# Side-chain changes in a minibinder against a Rieske domain protein

A tyrosine on a β-strand marked the site, a lone aromatic ring among aspartates and glutamates. The target was a Rieske (2Fe-2S) domain protein from Pseudomonadota, and the binder was a helical minibinder of 91 residues.

Target sequence: MSWIKTIETARLADEGVACAEAAGRRIAFYEVEGEFFATDDLCTHGRAFLSDGYLDGHMIECPLHQGLFDVRTGAPCGAPCTEAIRTYPVRVEDGVLHVMVEEG

Starting binder sequence: NLLREAARRIEELIEILRNSRSREGRRRARRIERHIERMKGLEGAERLARFLERITRSAIRLGDLSDEDRRRLARLARKFARLVAAARAAQ

A model of the two together, with the target as the first chain:
Amino acid sequence: MSWIKTIETARLADEGVACAEAAGRRIAFYEVEGEFFATDDLCTHGRAFLSDGYLDGHMIECPLHQGLFDVRTGAPCGAPCTEAIRTYPVRVEDGVLHVMVEEG
Amino acid sequence: NLLREAARRIEELIEILRNSRSREGRRRARRIERHIERMKGLEGAERLARFLERITRSAIRLGDLSDEDRRRLARLARKFARLVAAARAAQ
């Protein structure tokens, strides 16, 4: 497990969500009320990316299944989702997002 | 045709969303507009209909929209859903 430097927080300014690659994984980042979160970008129920979805409060909506996940915990919030999405620790240094991911 | 009429309803809905009185309400409206743009084709329209009904039926206020505008949004969301259902049935 290591901290991997990714994208600038400015990438989140407009929509509160953006994607990046870390250790071969596609990661979604979220900014909510000045706090930052990270999940897998690929939705558990389909071949769609959460970074293309609708963020409202701490809930991200999948653009394909319209399932809702809490970005803080990855927990699904009702049908059609029953499986949590994986979350990752995040920190910000000098305006850049870092994510803790297993390498390989 | 039904798809053109559905598009006109979306334009009306977007216009109402832009009536938000607060900075946060207007930012939220912009996010909704971008989400709408990503939903294309008949399947996309079906997803949009479900999304619009959810956001207009929730207890969450869409910024500082008036009660009248919220009711108009709800009526437009239902009309859109009916048009999309009719378009599917015509397939």

All structures here were predicted, and every outcome was computed from them rather than measured.

At the start, binder residues R31, I32 and H35 on helix 2 and F51 on helix 3 gathered around that tyrosine, target Y54. Binder arginines R28, R34, R38 and R54 formed salt bridges with target D56, E15, D52 and E61, respectively.

## Design 1: R54Y

The change R54Y, on binder helix 3, underperformed the starting design in silico. The arginine had paired with target E61, and a neutral tyrosine cannot supply that charge. This may be why the variant could not be placed reliably on the target.

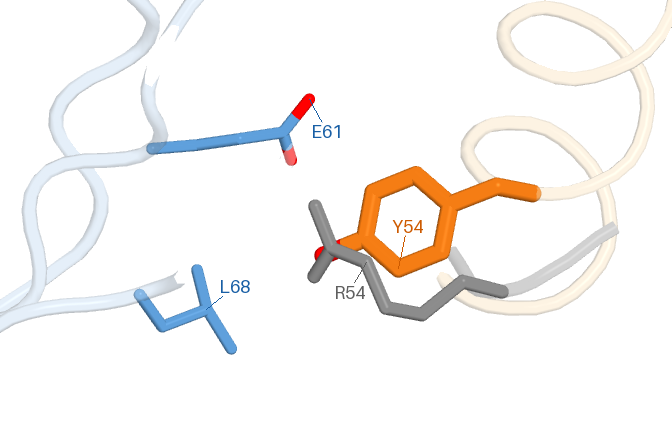
R54Y is laid onto the earlier pose, with the old side chain in gray, the new one in orange, and target E61 and L68 in blue. These views use one predicted model apiece and draw its polar contacts as dashes; the discussion ignores those that don't recur across predictions.

## Design 2: R34V

With R34V on helix 2, the binder underperformed the start in silico. R34 had rested against target loop residue E15 and formed a salt bridge with it. Valine is short and nonpolar, probably a poor partner for an acidic loop, although no dependable pose emerged to confirm this.

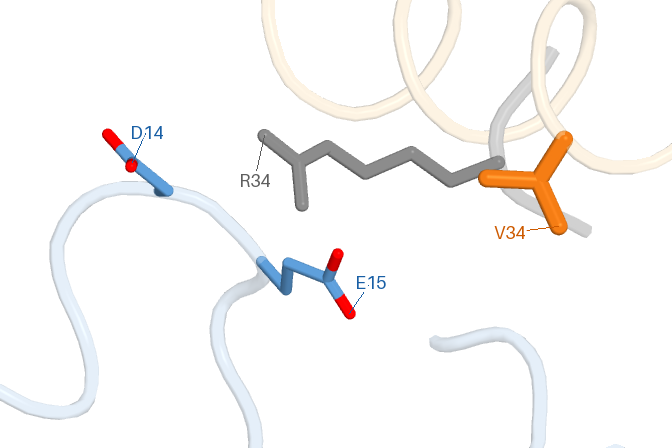
R34V is shown beside target D14 and E15.

## Design 3: R28H

R28H, also on helix 2, underperformed the start in silico. The arginine had formed a salt bridge with D56 on a target strand. Histidine, shorter and mostly uncharged, would struggle to replace it, and the variant's placement was uncertain.

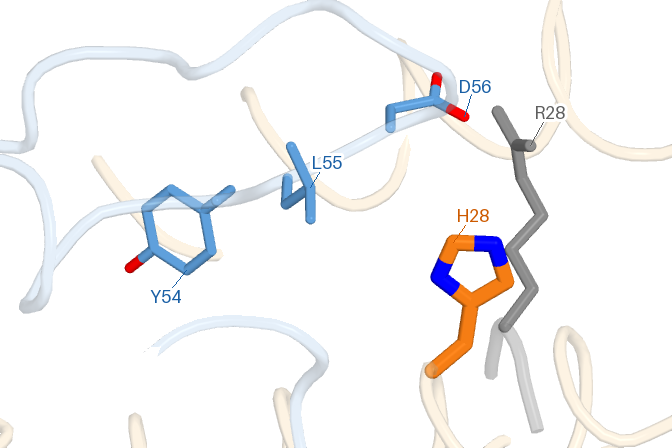
R28H appears with target Y54, L55 and D56.

## Design 4: R34Y

The starting design outperformed the R34Y variant in silico. Tyrosine gave up the charge that had paired with target E15, and no trustworthy pose resulted. Its bulky ring may have fitted poorly here despite its polar hydroxyl.

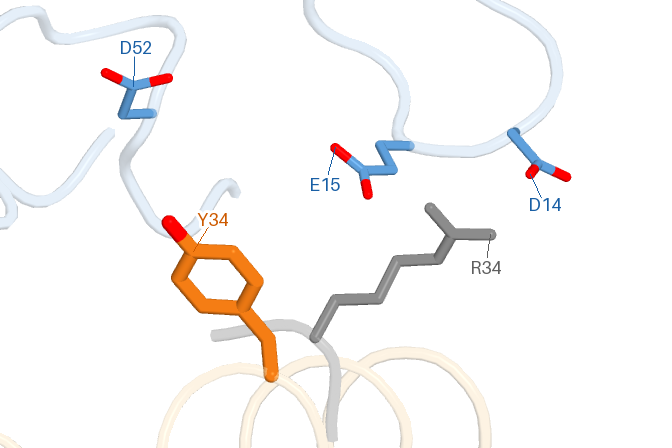
R34Y is overlaid on the earlier pose near target D14, E15 and D52.

## Design 5: H35Y and R47Q

Together, H35Y on helix 2 and R47Q on helix 3 outperformed the start in silico, and both were carried forward. Y35 kept the histidine's packing against target G53 and Y54 and its hydrogen bond to E61, while the larger ring also reached P63. Q47 hydrogen-bonded to target Q66 but lacked the arginine's contacts with P63 and L64.

Elsewhere, binder I55 settled against target Y54, and binder R31 and S58 gained hydrogen bonds to the target's E15 backbone and D56, respectively. Binder R50 lost its bond to target Q66. Fuller packing may explain the gain, but neither change was tested alone.

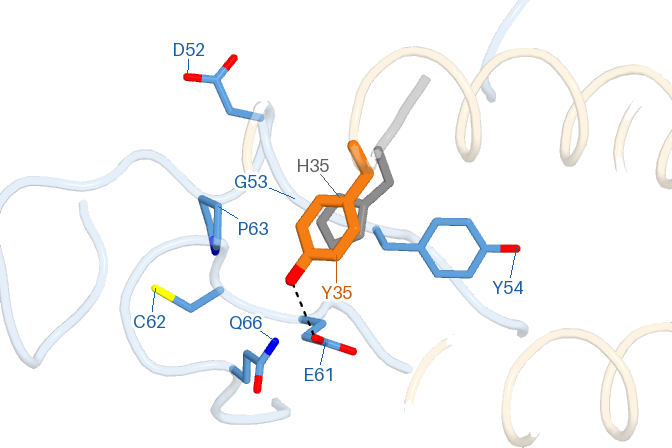
H35Y is shown among target residues including G53, Y54, E61 and P63.

## Design 6: R28M

In silico, R28M underperformed the best design so far, design 5. Methionine leaned on target Y54, but the salt bridge to D56 was gone. The pose shifted, with binder R27 leaving target L12, A13 and E31 for E15, and binder R23 reaching the A13 backbone. The new contacts apparently did not repay those lost.

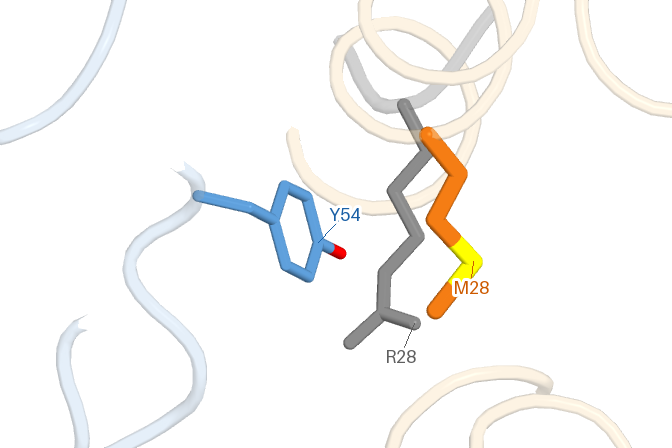
R28M is shown by target Y54, with the old binder laid onto the new pose.

## Design 7: R28M and M39F

Combining R28M with M39F on helix 2 gave a design that underperformed design 5 in silico by a wide margin. Position 28 again lost the charge suited to target D56, while M39 had made no consistent target contact. Phenylalanine may have added awkward bulk, but without a reliable pose its role remained unclear.

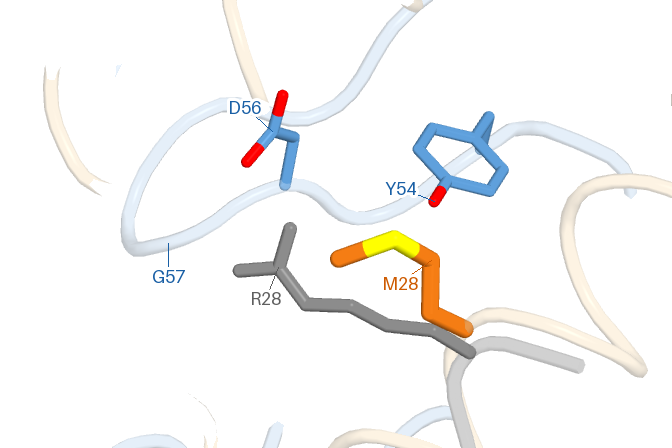
R28M is superimposed on the earlier pose beside target Y54, D56 and G57.

## Design 8: R31Q and I32W

The helix 2 pair R31Q and I32W greatly underperformed design 5 in silico. R31 had hydrogen-bonded to the target backbone at E15 and L55, and both it and I32 had lain against Y54. The variant found no convincing pose. Glutamine's shorter reach, tryptophan's bulk or both could have spoiled the fit around the tyrosine.

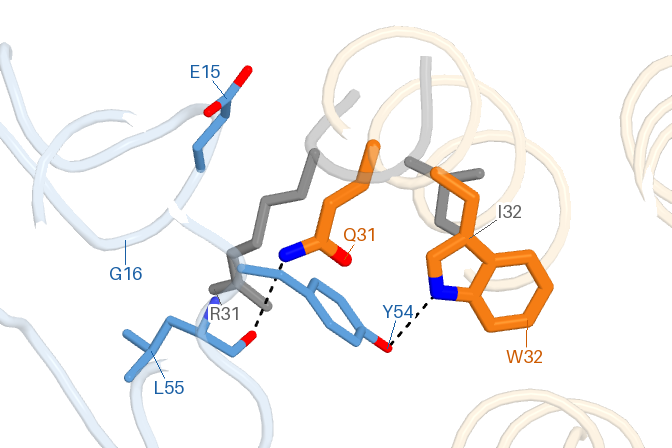
R31Q and I32W appear with target E15, G16, Y54 and L55.

## Design 9: R31D and R54E

With R31D and R54E, the binder severely underperformed design 5 in silico. Acids replaced the arginines that had met target E15 and E61, and the complex could not be modelled with confidence. Repulsion between like charges was a likely cause, though this design could not apportion it between the changes.

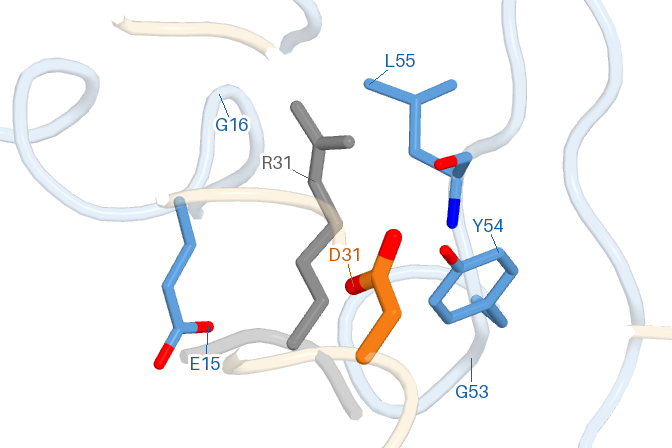
R31D is laid onto the earlier pose near target E15, Y54 and L55.

## Design 10: R30K

R30K on helix 2 roughly matched design 5 in silico and was not kept. Both side chains lay against target D14, with lysine exchanging a backbone hydrogen bond for a salt bridge. The trade appeared to be an even one.

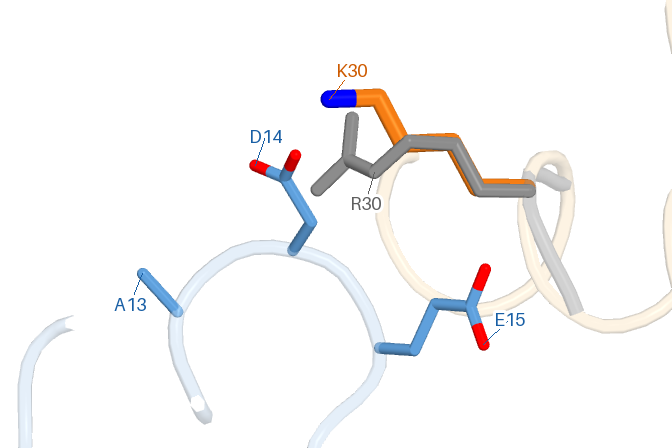
R30K is shown next to target A13, D14 and E15.

## Design 11: R34H

R34H outperformed design 5 in silico and became part of the best design so far. Where arginine had paired with target E15, histidine nestled against D52 and hydrogen-bonded to it. Binder R31 took over the E15 salt bridge and touched target V17. Binder R27 traded its bonds to target L12, A13 and the E31 side chain for the E31 backbone.

Position 34 therefore did not require arginine. Being more polar than valine and smaller than tyrosine, histidine may have suited the space between the target's acids while letting R31 engage E15.

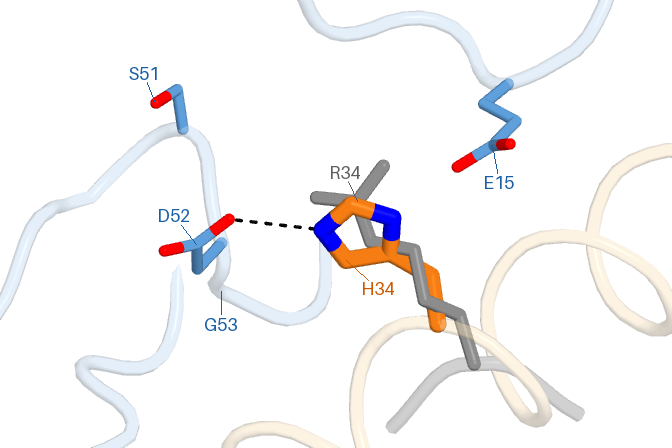
R34H appears with target E15, S51, D52 and G53.

## Design 12: I55V

Trimming a helix 3 side chain with I55V left the binder level with design 11 in silico, and isoleucine stayed. Valine still rested on target Y54, suggesting that either branched hydrophobic residue could serve. Binder R27 also regained its salt bridge to target E31, without evident benefit.

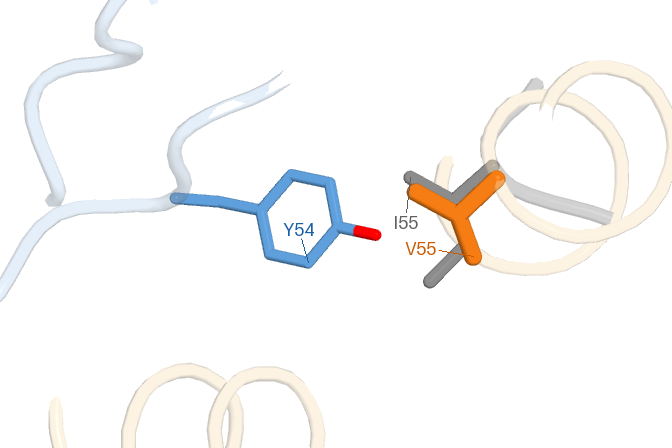
I55V is shown against target Y54.

## Design 13: R4E and R18K

R4E and R18K, both on helix 1, performed on a par with design 11 in silico and were not adopted. Neither position had a lasting target contact before or after, which probably explains why even a charge reversal was tolerated.

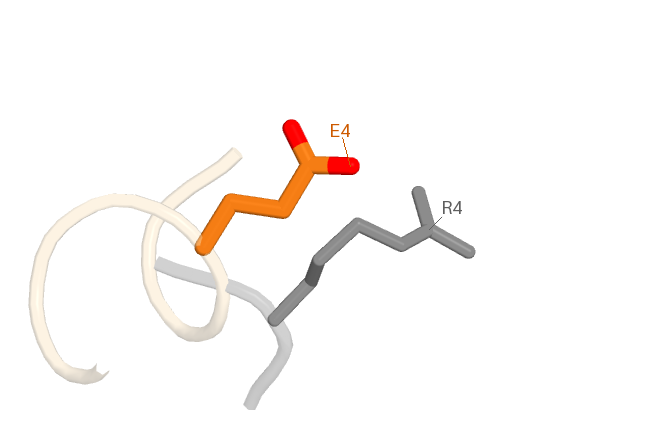
R4E is shown with no target residue near enough to draw.

## Design 14: R23K and R28K

The helix 2 changes R23K and R28K underperformed design 11 in silico by a large margin. K23 lost a faint contact with target A13, while K28 kept the salt bridge to D56. Binder Q47 lost its hydrogen bond to target Q66, and binder R27 gained bonds to target A13 and E31. These modest differences did not explain so large a drop, and neither lysine was tested alone.

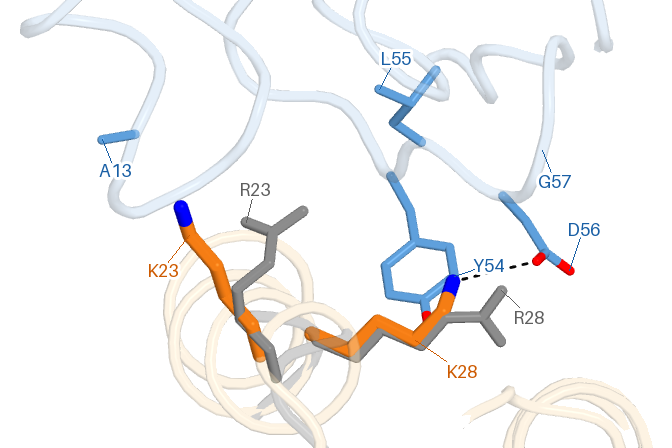
R28K and R23K appear with target residues including A13, Y54 and D56.

## Design 15: R38D

Reversing a helix 2 charge with R38D made the binder heavily underperform design 11 in silico. R38 had lain along target D52 in a salt bridge. Aspartate would probably repel that partner, consistent with the lack of a credible pose.

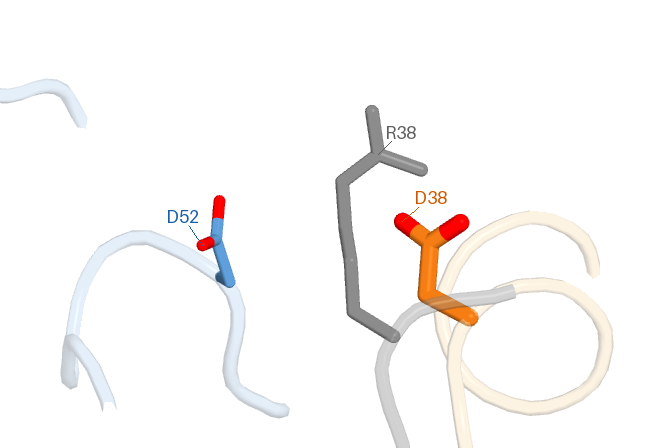
R38D is shown beside target D52.

## Design 16: E43F

E43F, in the binder loop between helices 2 and 3, outperformed design 11 in silico and was carried forward. The glutamate had made no stable target contact, and phenylalanine only grazed target E61, P63 and Q66. As the pose shifted, binder R31 gained hydrogen bonds to the target backbone at A13 and D14, and binder H34 bonded to target E15. R31 lost its E15 salt bridge, while binder R27 and R30 loosened from target E31 and D14.

Such light contact by the ring seemed unlikely to explain the gain by itself. Removing a negative charge near an acidic surface, or the repositioning, may have mattered more.

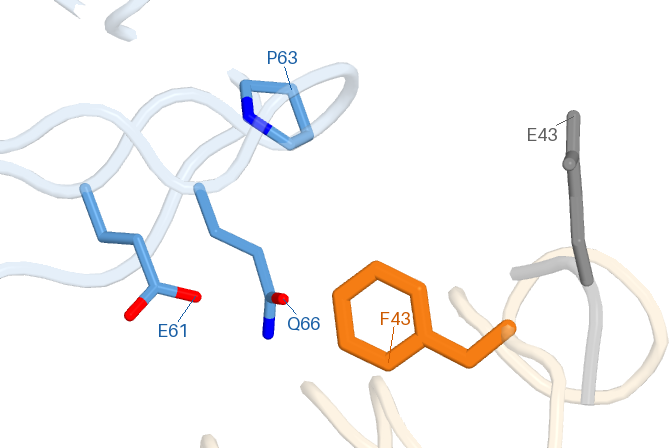
E43F is shown near target E61, P63 and Q66, with the old binder laid onto the new pose.

## Design 17: R54E

On its own, R54E drastically underperformed the best design so far, design 16, in silico. R54 had by then bridged target D56 and E61 and rested on L68. The glutamate variant had no reliable pose, plausibly because those acids repelled it. Along with R54Y, this pointed to a need for positive charge here.

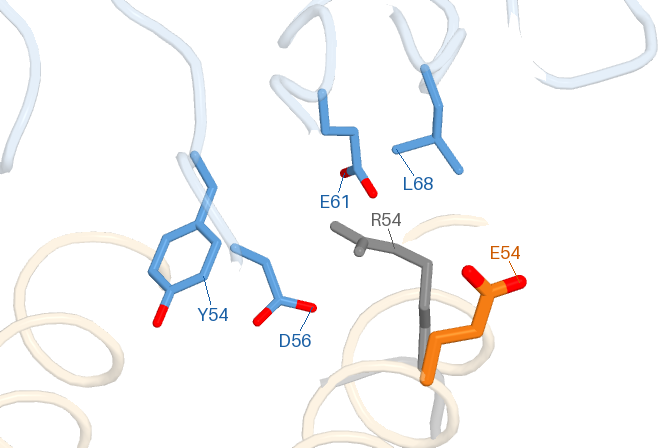
R54E is overlaid on the earlier pose with target Y54, D56, E61 and L68.

## Design 18: R30K

Applied to design 16, R30K made little difference in silico and was left out. The arginine only brushed target D14, and lysine held no persistent contact, so there was apparently little to lose.

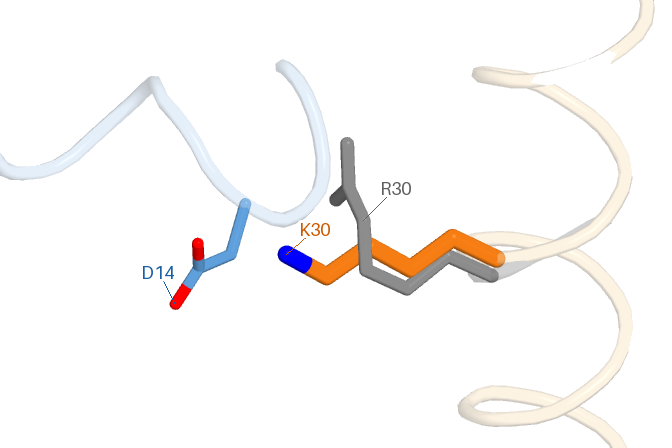
R30K appears near target D14.

## Design 19: R31D

R31D alone underperformed design 16 in silico. Aspartate still touched target Y54 but lost the hydrogen bonds to the A13 and D14 backbone and the packing against E15. A short carboxylate cannot donate such bonds, and its charge probably clashed with this acidic loop.

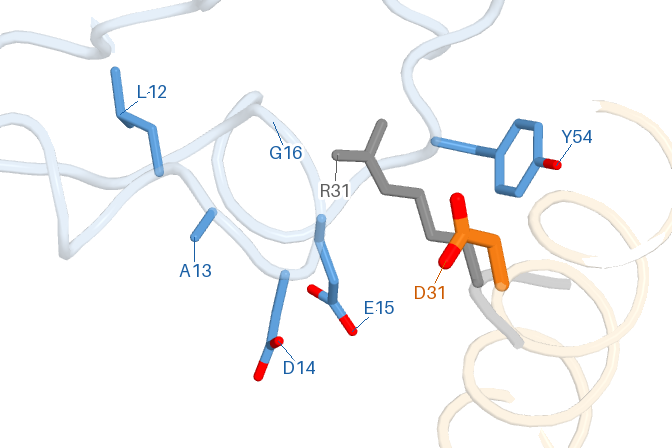
R31D is shown with target L12 through G16 and Y54.

## The best design and what the predictions favored

Design 16, carrying R34H, H35Y, E43F and R47Q, ranked highest in the series. It far outperformed the start in silico, and its interface was predicted with confidence.

Final binder sequence: NLLREAARRIEELIEILRNSRSREGRRRARRIEHYIERMKGLFGAEQLARFLERITRSAIRLGDLSDEDRRRLARLARKFARLVAAARAAQ

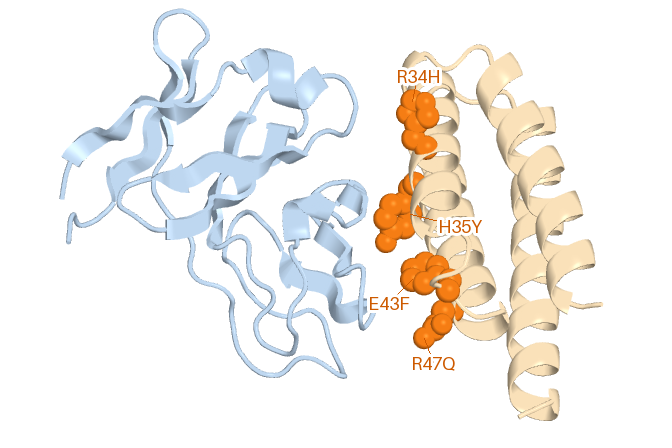
The whole final complex is shown with the target in pale blue, the binder in pale orange and the side chains that differ from the start as orange spheres.

The predictions favored a largely hydrophobic cradle for target Y54, built from binder R31, I32, Y35, F51 and I55, with valine also acceptable at 55. Beside it, binder M39 covered target P63, and binder Q47 and R50 engaged target Q66. Phenylalanine was preferred to glutamate at binder position 43.

Around that cradle, predicted binding was best with positive charges and hydrogen-bond donors facing the target's acids and backbone. That meant binder arginines at 28 for target D56, at 31 for the loop from A13 to E15, at 38 for D52, and at 54 for D56 and E61. Binder S58 also bonded to target D56, and position 34 did best with a compact, polar histidine.

The predictions argued against acids at binder positions 31, 38 and 54, tyrosine at 34 or 54, valine at 34, and histidine or methionine at 28. They also disfavored the pairs R28M with M39F, R31Q with I32W, and R23K with R28K, the last even though it preserved charge. The changes tried at 4, 18 and 30 mattered little, whereas the arginines at 28, 31, 38 and 54 were best left in place.